Client: My target is a bacterial DUF2703 domain-containing protein: MIGEKGMNNVSHNTKSESNKSLSQIVVDLLYLDLSVCTRCKGTESSLEDSLNEVLALLNNTGKAVQLNKIHIESEEDAIKHRFISSPTIRVNGKDIQMEVKENHCSTCSSLTEGASVDCRIWLYKGREWSVPPKEMIINAILGEIYHPQEKLEAREYIMPDNLMEYFQKKDKLCANVSESHNHCCESSCCE

My starting design is a 64-residue minibinder: QSEAREFIRRFLRAAKNLSEEDAAYLYASRLKYLKKMNFGGSKKKFKKLLKKKYKKLLKKKKKN

Co-folded model of the target and the binder:
Amino acid sequence: MIGEKGMNNVSHNTKSESNKSLSQIVVDLLYLDLSVCTRCKGTESSLEDSLNEVLALLNNTGKAVQLNKIHIESEEDAIKHRFISSPTIRVNGKDIQMEVKENHCSTCSSLTEGASVDCRIWLYKGREWSVPPKEMIINAILGEIYHPQEKLEAREYIMPDNLMEYFQKKDKLCANVSESHNHCCESSCCE
Amino acid sequence: QSEAREFIRRFLRAAKNLSEEDAAYLYASRLKYLKKMNFGGSKKKFKKLLKKKYKKLLKKKKKN
């Protein structure tokens, strides 16, 4: 039951594009940067590897997986997604780690020369990790699928000071460019 | 002083595209951050101006 034609005959692959309500597991990666931030890029790689390891199991049990990579480019984006810390991983809208712990992230901080940008520290099995271990990610996905928890109560959102400062400085760079030409920033780097 | 005024202008630009609920969260975040900024004696004036502009923006959103 492992042939390529079996995978091609699974209608979940073709339906996942047009029908997200059918037994679909939504995984979201939210981030400030995936180009120069090594911790965020490492997190993306760990997540993709984790999904690859469980994909056949999920497909064979009637589940489809959708991975969304959500670039947080503005205060508007951060508030709309209730974004607190870079990077964030959510399974069906629930953070895999609700506790937020951060430390200085030198590669993300290079995105704006005046902003101190912190990256999420992952807490797993009594240790701190700069990139979440695959075990942590896989267990979070399987736990949501087979023992789904109720939706967490909405909490008041206050944008962290380091993100407020980051976007304020980024907006200054974009404002200067926008006043001369409208060629910067909502979809690309200000430089 | 001009930094505080640009802070308010950037808030209004971002909040224009948000729902009323999300604009409220941004406003609360801006108030918190503004309290931590070291202005001269103008901080109270900028807080009042921010509040005034926010209320005006809310009225525009309810009309739309």

Where do they meet?

Consultant: At a site combining the target's acidic E75, E76 and D161, hydrophobic I79, I158, M159 and M164, and basic R82. The binder's second helix supplies most contacts, helped by its first helix and the loop between them. Residues I mention from 75 upward are the target's; lower numbers are the binder's. All structures and binding effects here are predicted, not measured.

Client: Trial 1 changes S to A at position 29 and K to L at position 32. Is binding up, down or flat against the parent, the best design so far?

Consultant: Far down, by prediction. In the parent's second helix, S29 hydrogen-bonds to the target's M159 backbone, while K32 lies against I158 and pairs with D161. The replacements can make neither polar bond, which may explain why the variant has no reliable placement.

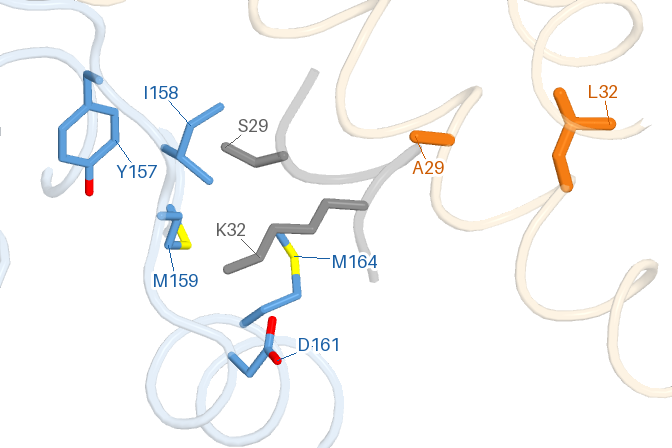
Mutations S to A at position 29 and K to L at position 32, overlaid on the parent's pose near target I158, M159 and D161, with old side chains gray, new ones orange and target residues blue. These views use one predicted model apiece and draw its polar contacts as dashes; the discussion ignores those that don't recur across predictions.

Client: In trial 2, is complex formation favoured by D to Y at position 22 and Y to M at position 33?

Consultant: Heavily disfavoured in the model, with no convincing arrangement. D22 forms a salt bridge with target R82, and Y33 rests on D161 and M164. Losing either the charge or the ring could be responsible.

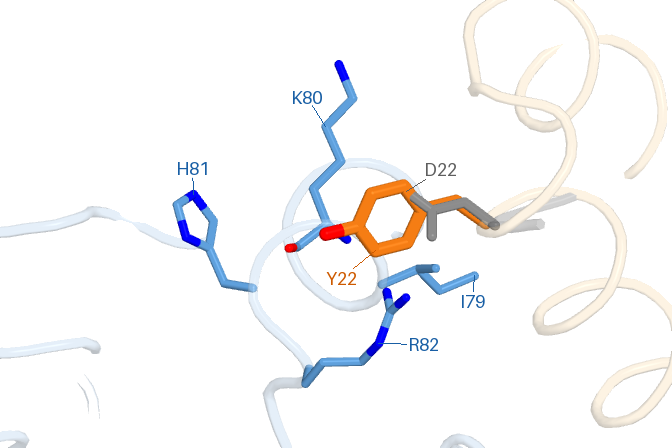
D to Y at position 22, overlaid on the parent's pose near target I79 and R82.

Client: Will trial 3, L to F at position 18 and R to M at position 30, let the binder engage more strongly?

Consultant: No, predicted engagement is much weaker, and the placement uncertain. Loop residue L18 sits against target E76 and K80, where a ring may fit poorly. Methionine also cannot reproduce R30's salt bridge to E75.

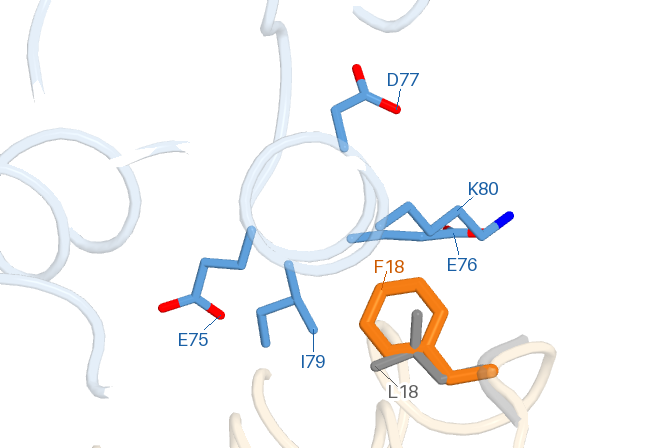
L to F at position 18, overlaid on the parent's pose near target E76 and K80.

Client: Trial 4 has R to E at position 10 and S to N at position 29. Which way does binding go?

Consultant: Sharply down in the prediction, without a dependable pose. R10, in the first helix, contacts target Q168 and D171, so glutamate may meet repulsion. Asparagine may be too large for serine's place beside M159.

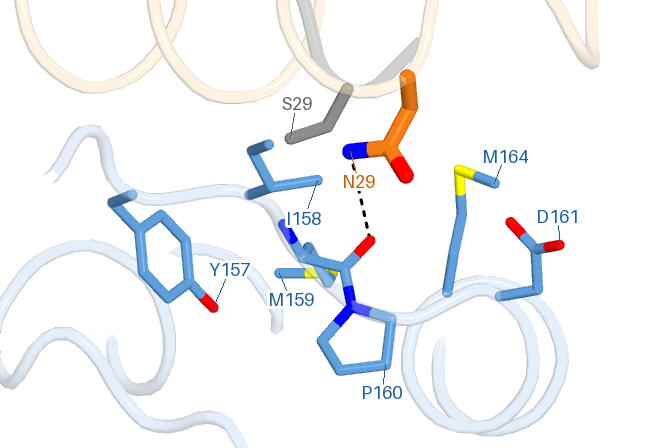
S to N at position 29, near target M159 and D161.

Client: Does trial 5, A to R at position 28 and R to Y at position 30, favour the complex?

Consultant: It does in the model, and becomes the parent. Y30 replaces the salt bridge to target E75 with a hydrogen bond and packing, while keeping contact with M164. R28 only grazes E156 and I158, and L18 takes over from L26 against I79. The contacts point toward tyrosine, but neither mutation is tested alone.

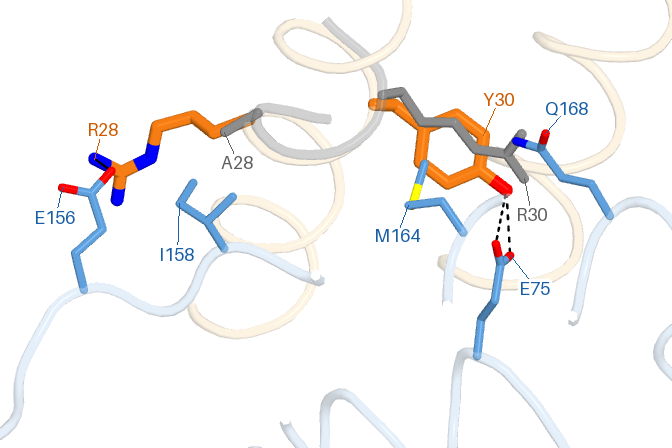
R to Y at position 30 and A to R at position 28, near target E75, I158 and M164.

Client: Will A to G at position 14 and L to I at position 18 strengthen engagement in trial 6?

Consultant: No, it is expected to weaken greatly, and no clear pose emerges. A14 only brushes target E75 and E76, but glycine may destabilize its helix. Isoleucine may disturb L18's fit against E76, I79 and K80.

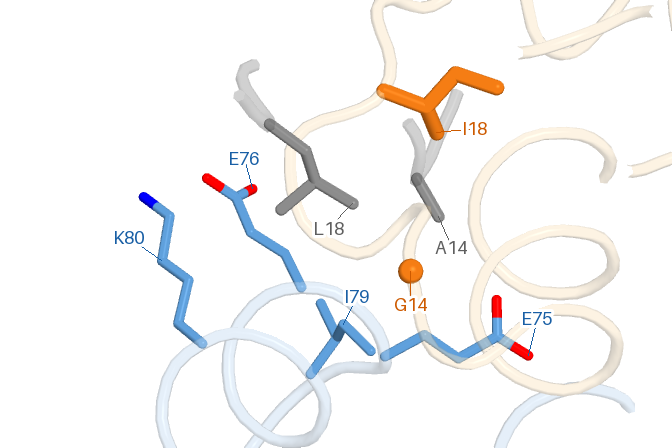
L to I at position 18 and A to G at position 14, overlaid on the parent's pose near target E76 and I79.

Client: Up, down or flat for trial 7, R to K at position 28 and K to Y at position 36?

Consultant: Predicted binding is far down, with the placement unresolved. R28 makes little contact, so losing K36's salt bridge to target D161 is the likelier cause.

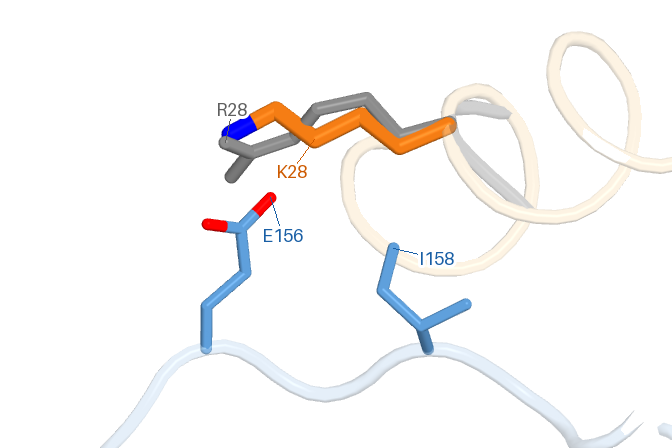
R to K at position 28, overlaid on the parent's pose near target E156 and I158.

Client: Is the complex favoured in trial 8, with R to Y at position 28 and Y to M at position 30?

Consultant: Strongly disfavoured, the model suggests, with no trustworthy pose. Methionine is hydrophobic enough for target M164, but cannot replace Y30's hydrogen bond to E75. The ring at 28 may also contribute.

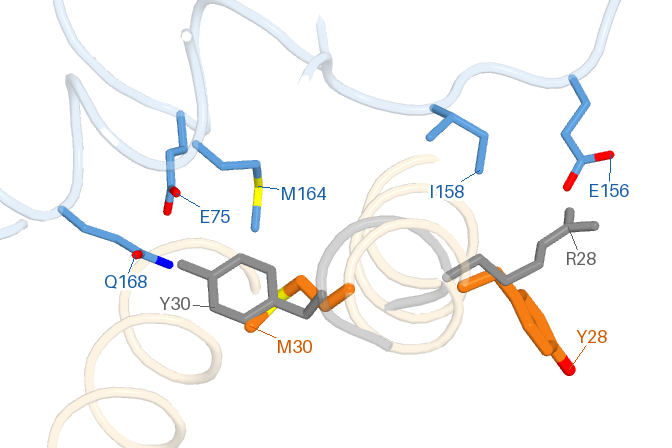
Y to M at position 30 and R to Y at position 28, overlaid on the parent's pose near target E75, I158 and M164.

Client: Trial 9 makes R to N at position 28 and Y to F at position 30. Does the binder hold more tightly?

Consultant: No, far less tightly by prediction, and its position is uncertain. Phenylalanine keeps the ring but lacks the hydroxyl that bonds to target E75. That suggests the hydroxyl matters, although asparagine could also weaken the helix.

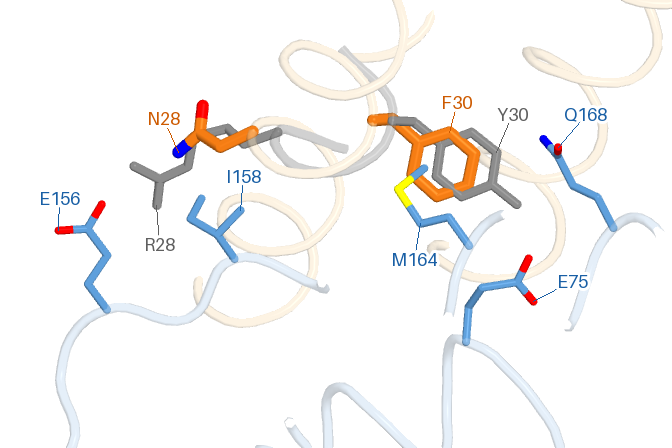
Y to F at position 30 and R to N at position 28, near target E75, I158 and M164.

Client: How does binding move in trial 10, F to I at position 7 and R to M at position 28?

Consultant: It is computed to be about flat, so the parent stays. Faint contacts with target Q168 and E156 disappear, while Y33 gains a hydrogen bond to Q168. Arginine at 28 appears dispensable.

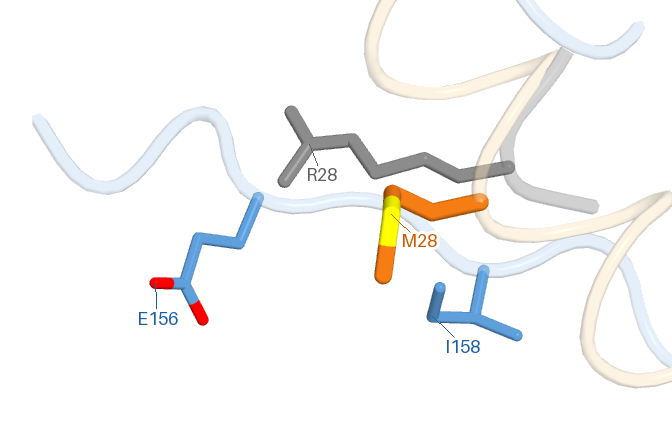
R to M at position 28, near target E156 and I158.

Client: Does trial 11, L to M at position 18 and Y to E at position 33, favour complex formation?

Consultant: It is predicted to disfavour it greatly, leaving no credible pose. Glutamate puts a negative charge where Y33 meets target D161, plausibly causing repulsion. Methionine may also alter the loop's packing.

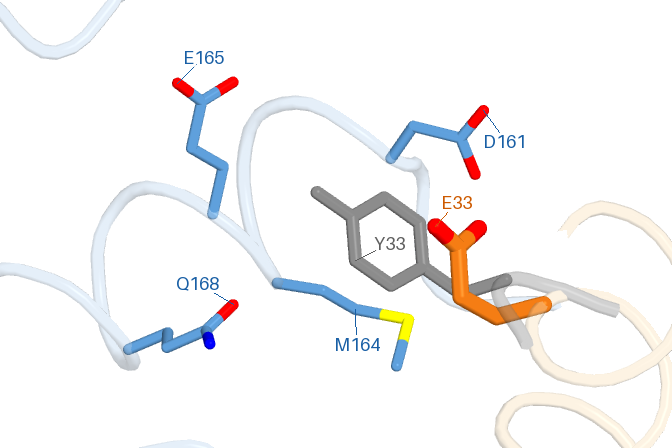
Y to E at position 33, near target D161 and E165.

Client: Will trial 12 engage more strongly, with S to M at position 29 and Y to K at position 33?

Consultant: No, much less strongly in the model, which cannot place it reliably. Lysine should suit the acidic surroundings, so I suspect methionine, which adds bulk and removes S29's bond to the target backbone.

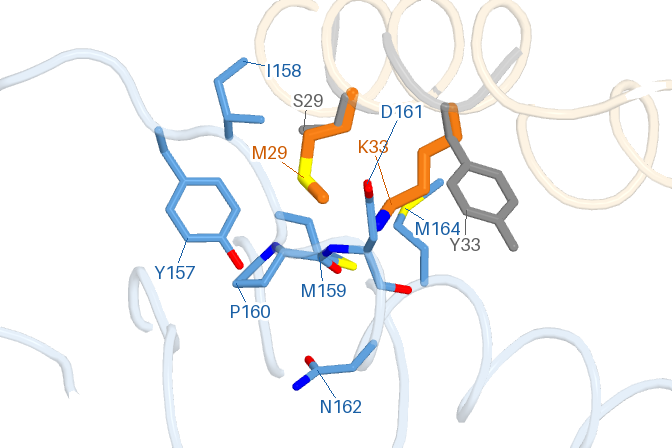
Y to K at position 33 and S to M at position 29, overlaid on the parent's pose near target M159 and D161.

Client: Trial 13 brings A to V at position 14 and Y to R at position 33. Up, down or flat?

Consultant: Up, by prediction, and both carry forward. V14 packs against target E75 and E76, which alanine scarcely reaches. R33 keeps tyrosine's packing partners and adds salt bridges to D161 and E165. Elsewhere, E21 pairs with R82 and L26 returns to I79, while K32 loses its bridge to D161. Either mutation could drive the gain.

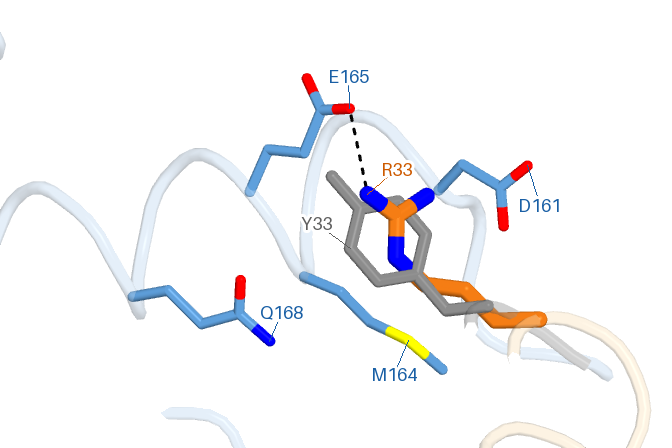
Y to R at position 33, near target D161, M164 and E165.

Client: Is formation favoured by trial 14, N to K at position 17 and L to A at position 26?

Consultant: Favoured in the model, making this the new parent. K17 turns a glancing contact with target E76 into packing and a salt bridge. That may outweigh the packing lost between positions 22 and 26 and I79, and between Y30 and E75, though alanine's own effect is unknown.

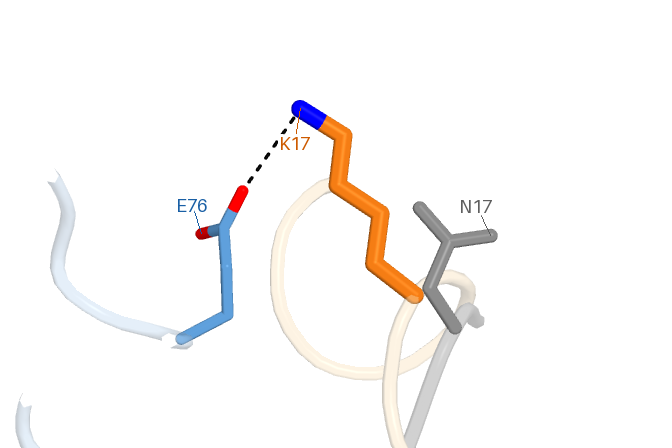
N to K at position 17, near target E76.

Client: Do L to I at position 18 and K to H at position 36 strengthen engagement in trial 15?

Consultant: No, predicted engagement weakens. I18 keeps target E76 and I79 but loses K80, and H36 hardly reaches D161, giving up the salt bridge. Either loss may matter, even though D22 regains contact with I79.

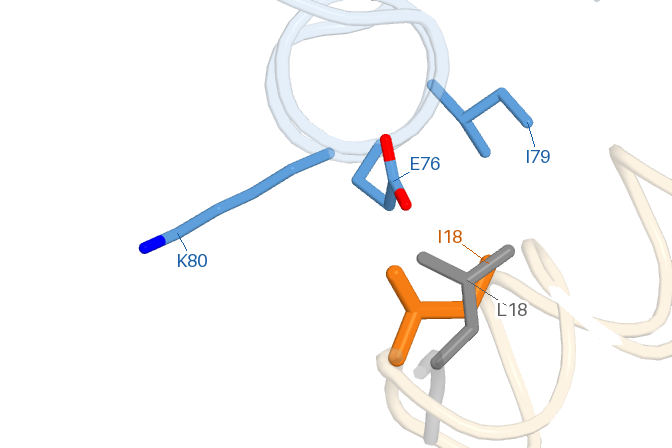
L to I at position 18, near target E76, I79 and K80.

Client: Where does binding go in trial 16, with E to K at position 21 and F to A at position 46?

Consultant: It stays roughly flat in the prediction, and the parent is kept. E21's salt bridge to target R82 disappears, so it seems optional, perhaps because D22 also pairs there. Position 46, in the third helix, has no lasting target contact either way.

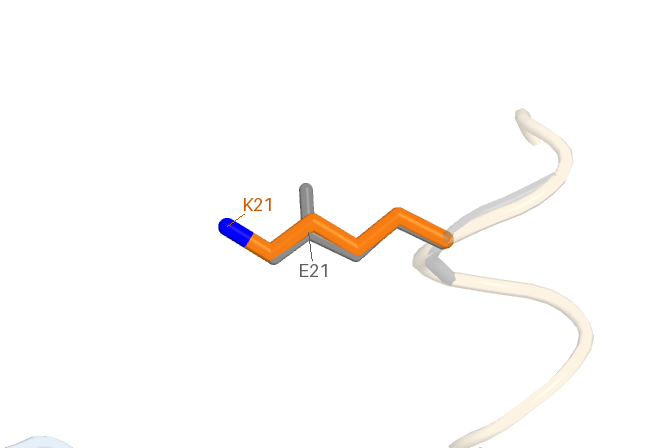
E to K at position 21, with the parent overlaid on the new pose and no target residue close enough to draw.

Client: Is the complex favoured or disfavoured by trial 17, F to L at position 39 and K to L at position 47?

Consultant: Neither; computed binding is about the same, so the parent stands. Both positions lack steady target contact before and after. F7 gains packing against M164 without evident benefit.

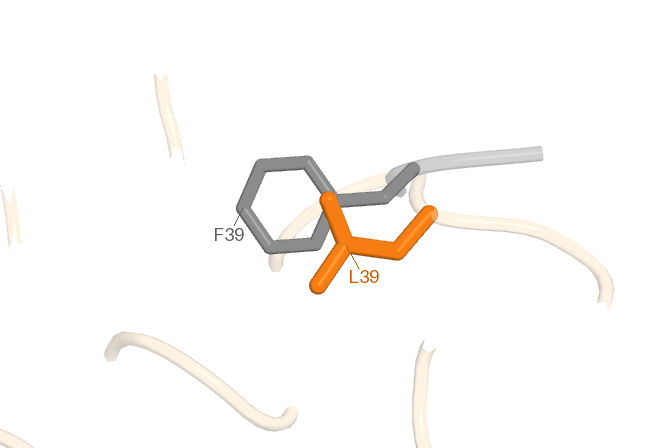
F to L at position 39, with no target residue close enough to draw.

Client: Will V to H at position 14 and R to A at position 33 give stronger engagement in trial 18?

Consultant: No, it is predicted to be far weaker. H14 adds hydrogen bonds to target E75 and E76, and some packing appears elsewhere, but A33 retains only M164. Losing the salt bridges to D161 and E165 probably dominates, although histidine may carry its own cost.

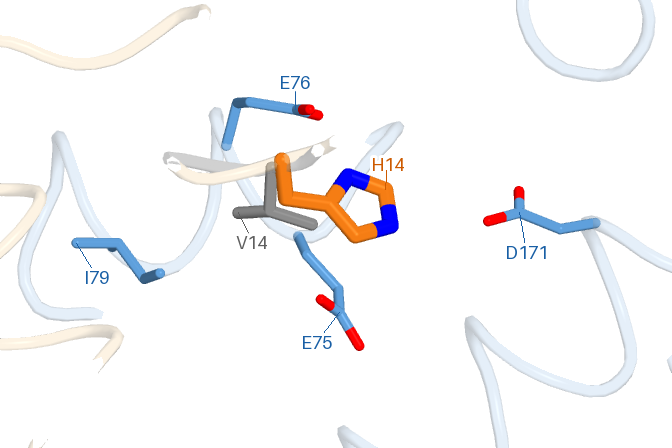
V to H at position 14, near target E75 and E76.

Client: Which design comes out best overall?

Consultant: The one from trial 14, predicted to bind far better than the start, with a confidently modelled interface. It carries the new residues V14, K17, A26, R28, Y30 and R33: QSEAREFIRRFLRVAKKLSEEDAAYAYRSYLKRLKKMNFGGSKKKFKKLLKKKYKKLLKKKKKN

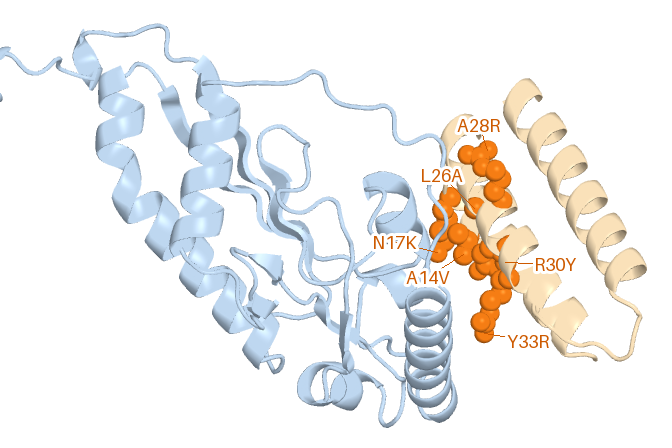
The final complex, with the target pale blue, the binder pale orange and side chains that differ from the start as orange spheres.

Client: So what does this target want from a binder?

Consultant: The predictions favour positive side chains facing its acids: R10 at E75 and D171, K17 at E76, R33 at D161 and E165, and K36 at D161. They also favour hydroxyls, with a small serine at 29 for the M159 backbone and tyrosine at 30 for E75. Packing comes from V14 and L18 around E76, Y25 against R82 and Y157, and K32 against I158, while acidic D22 pairs with R82.

Positions 7, 21, 28, 39, 46 and 47 each tolerate a substitution. The predictions argue against acids at 10 or 33, glycine at 14, replacing L18, and removing the hydroxyls at 29 and 30 or the charges at 33 and 36. Because the mutations come in pairs, each single-position preference remains an inference.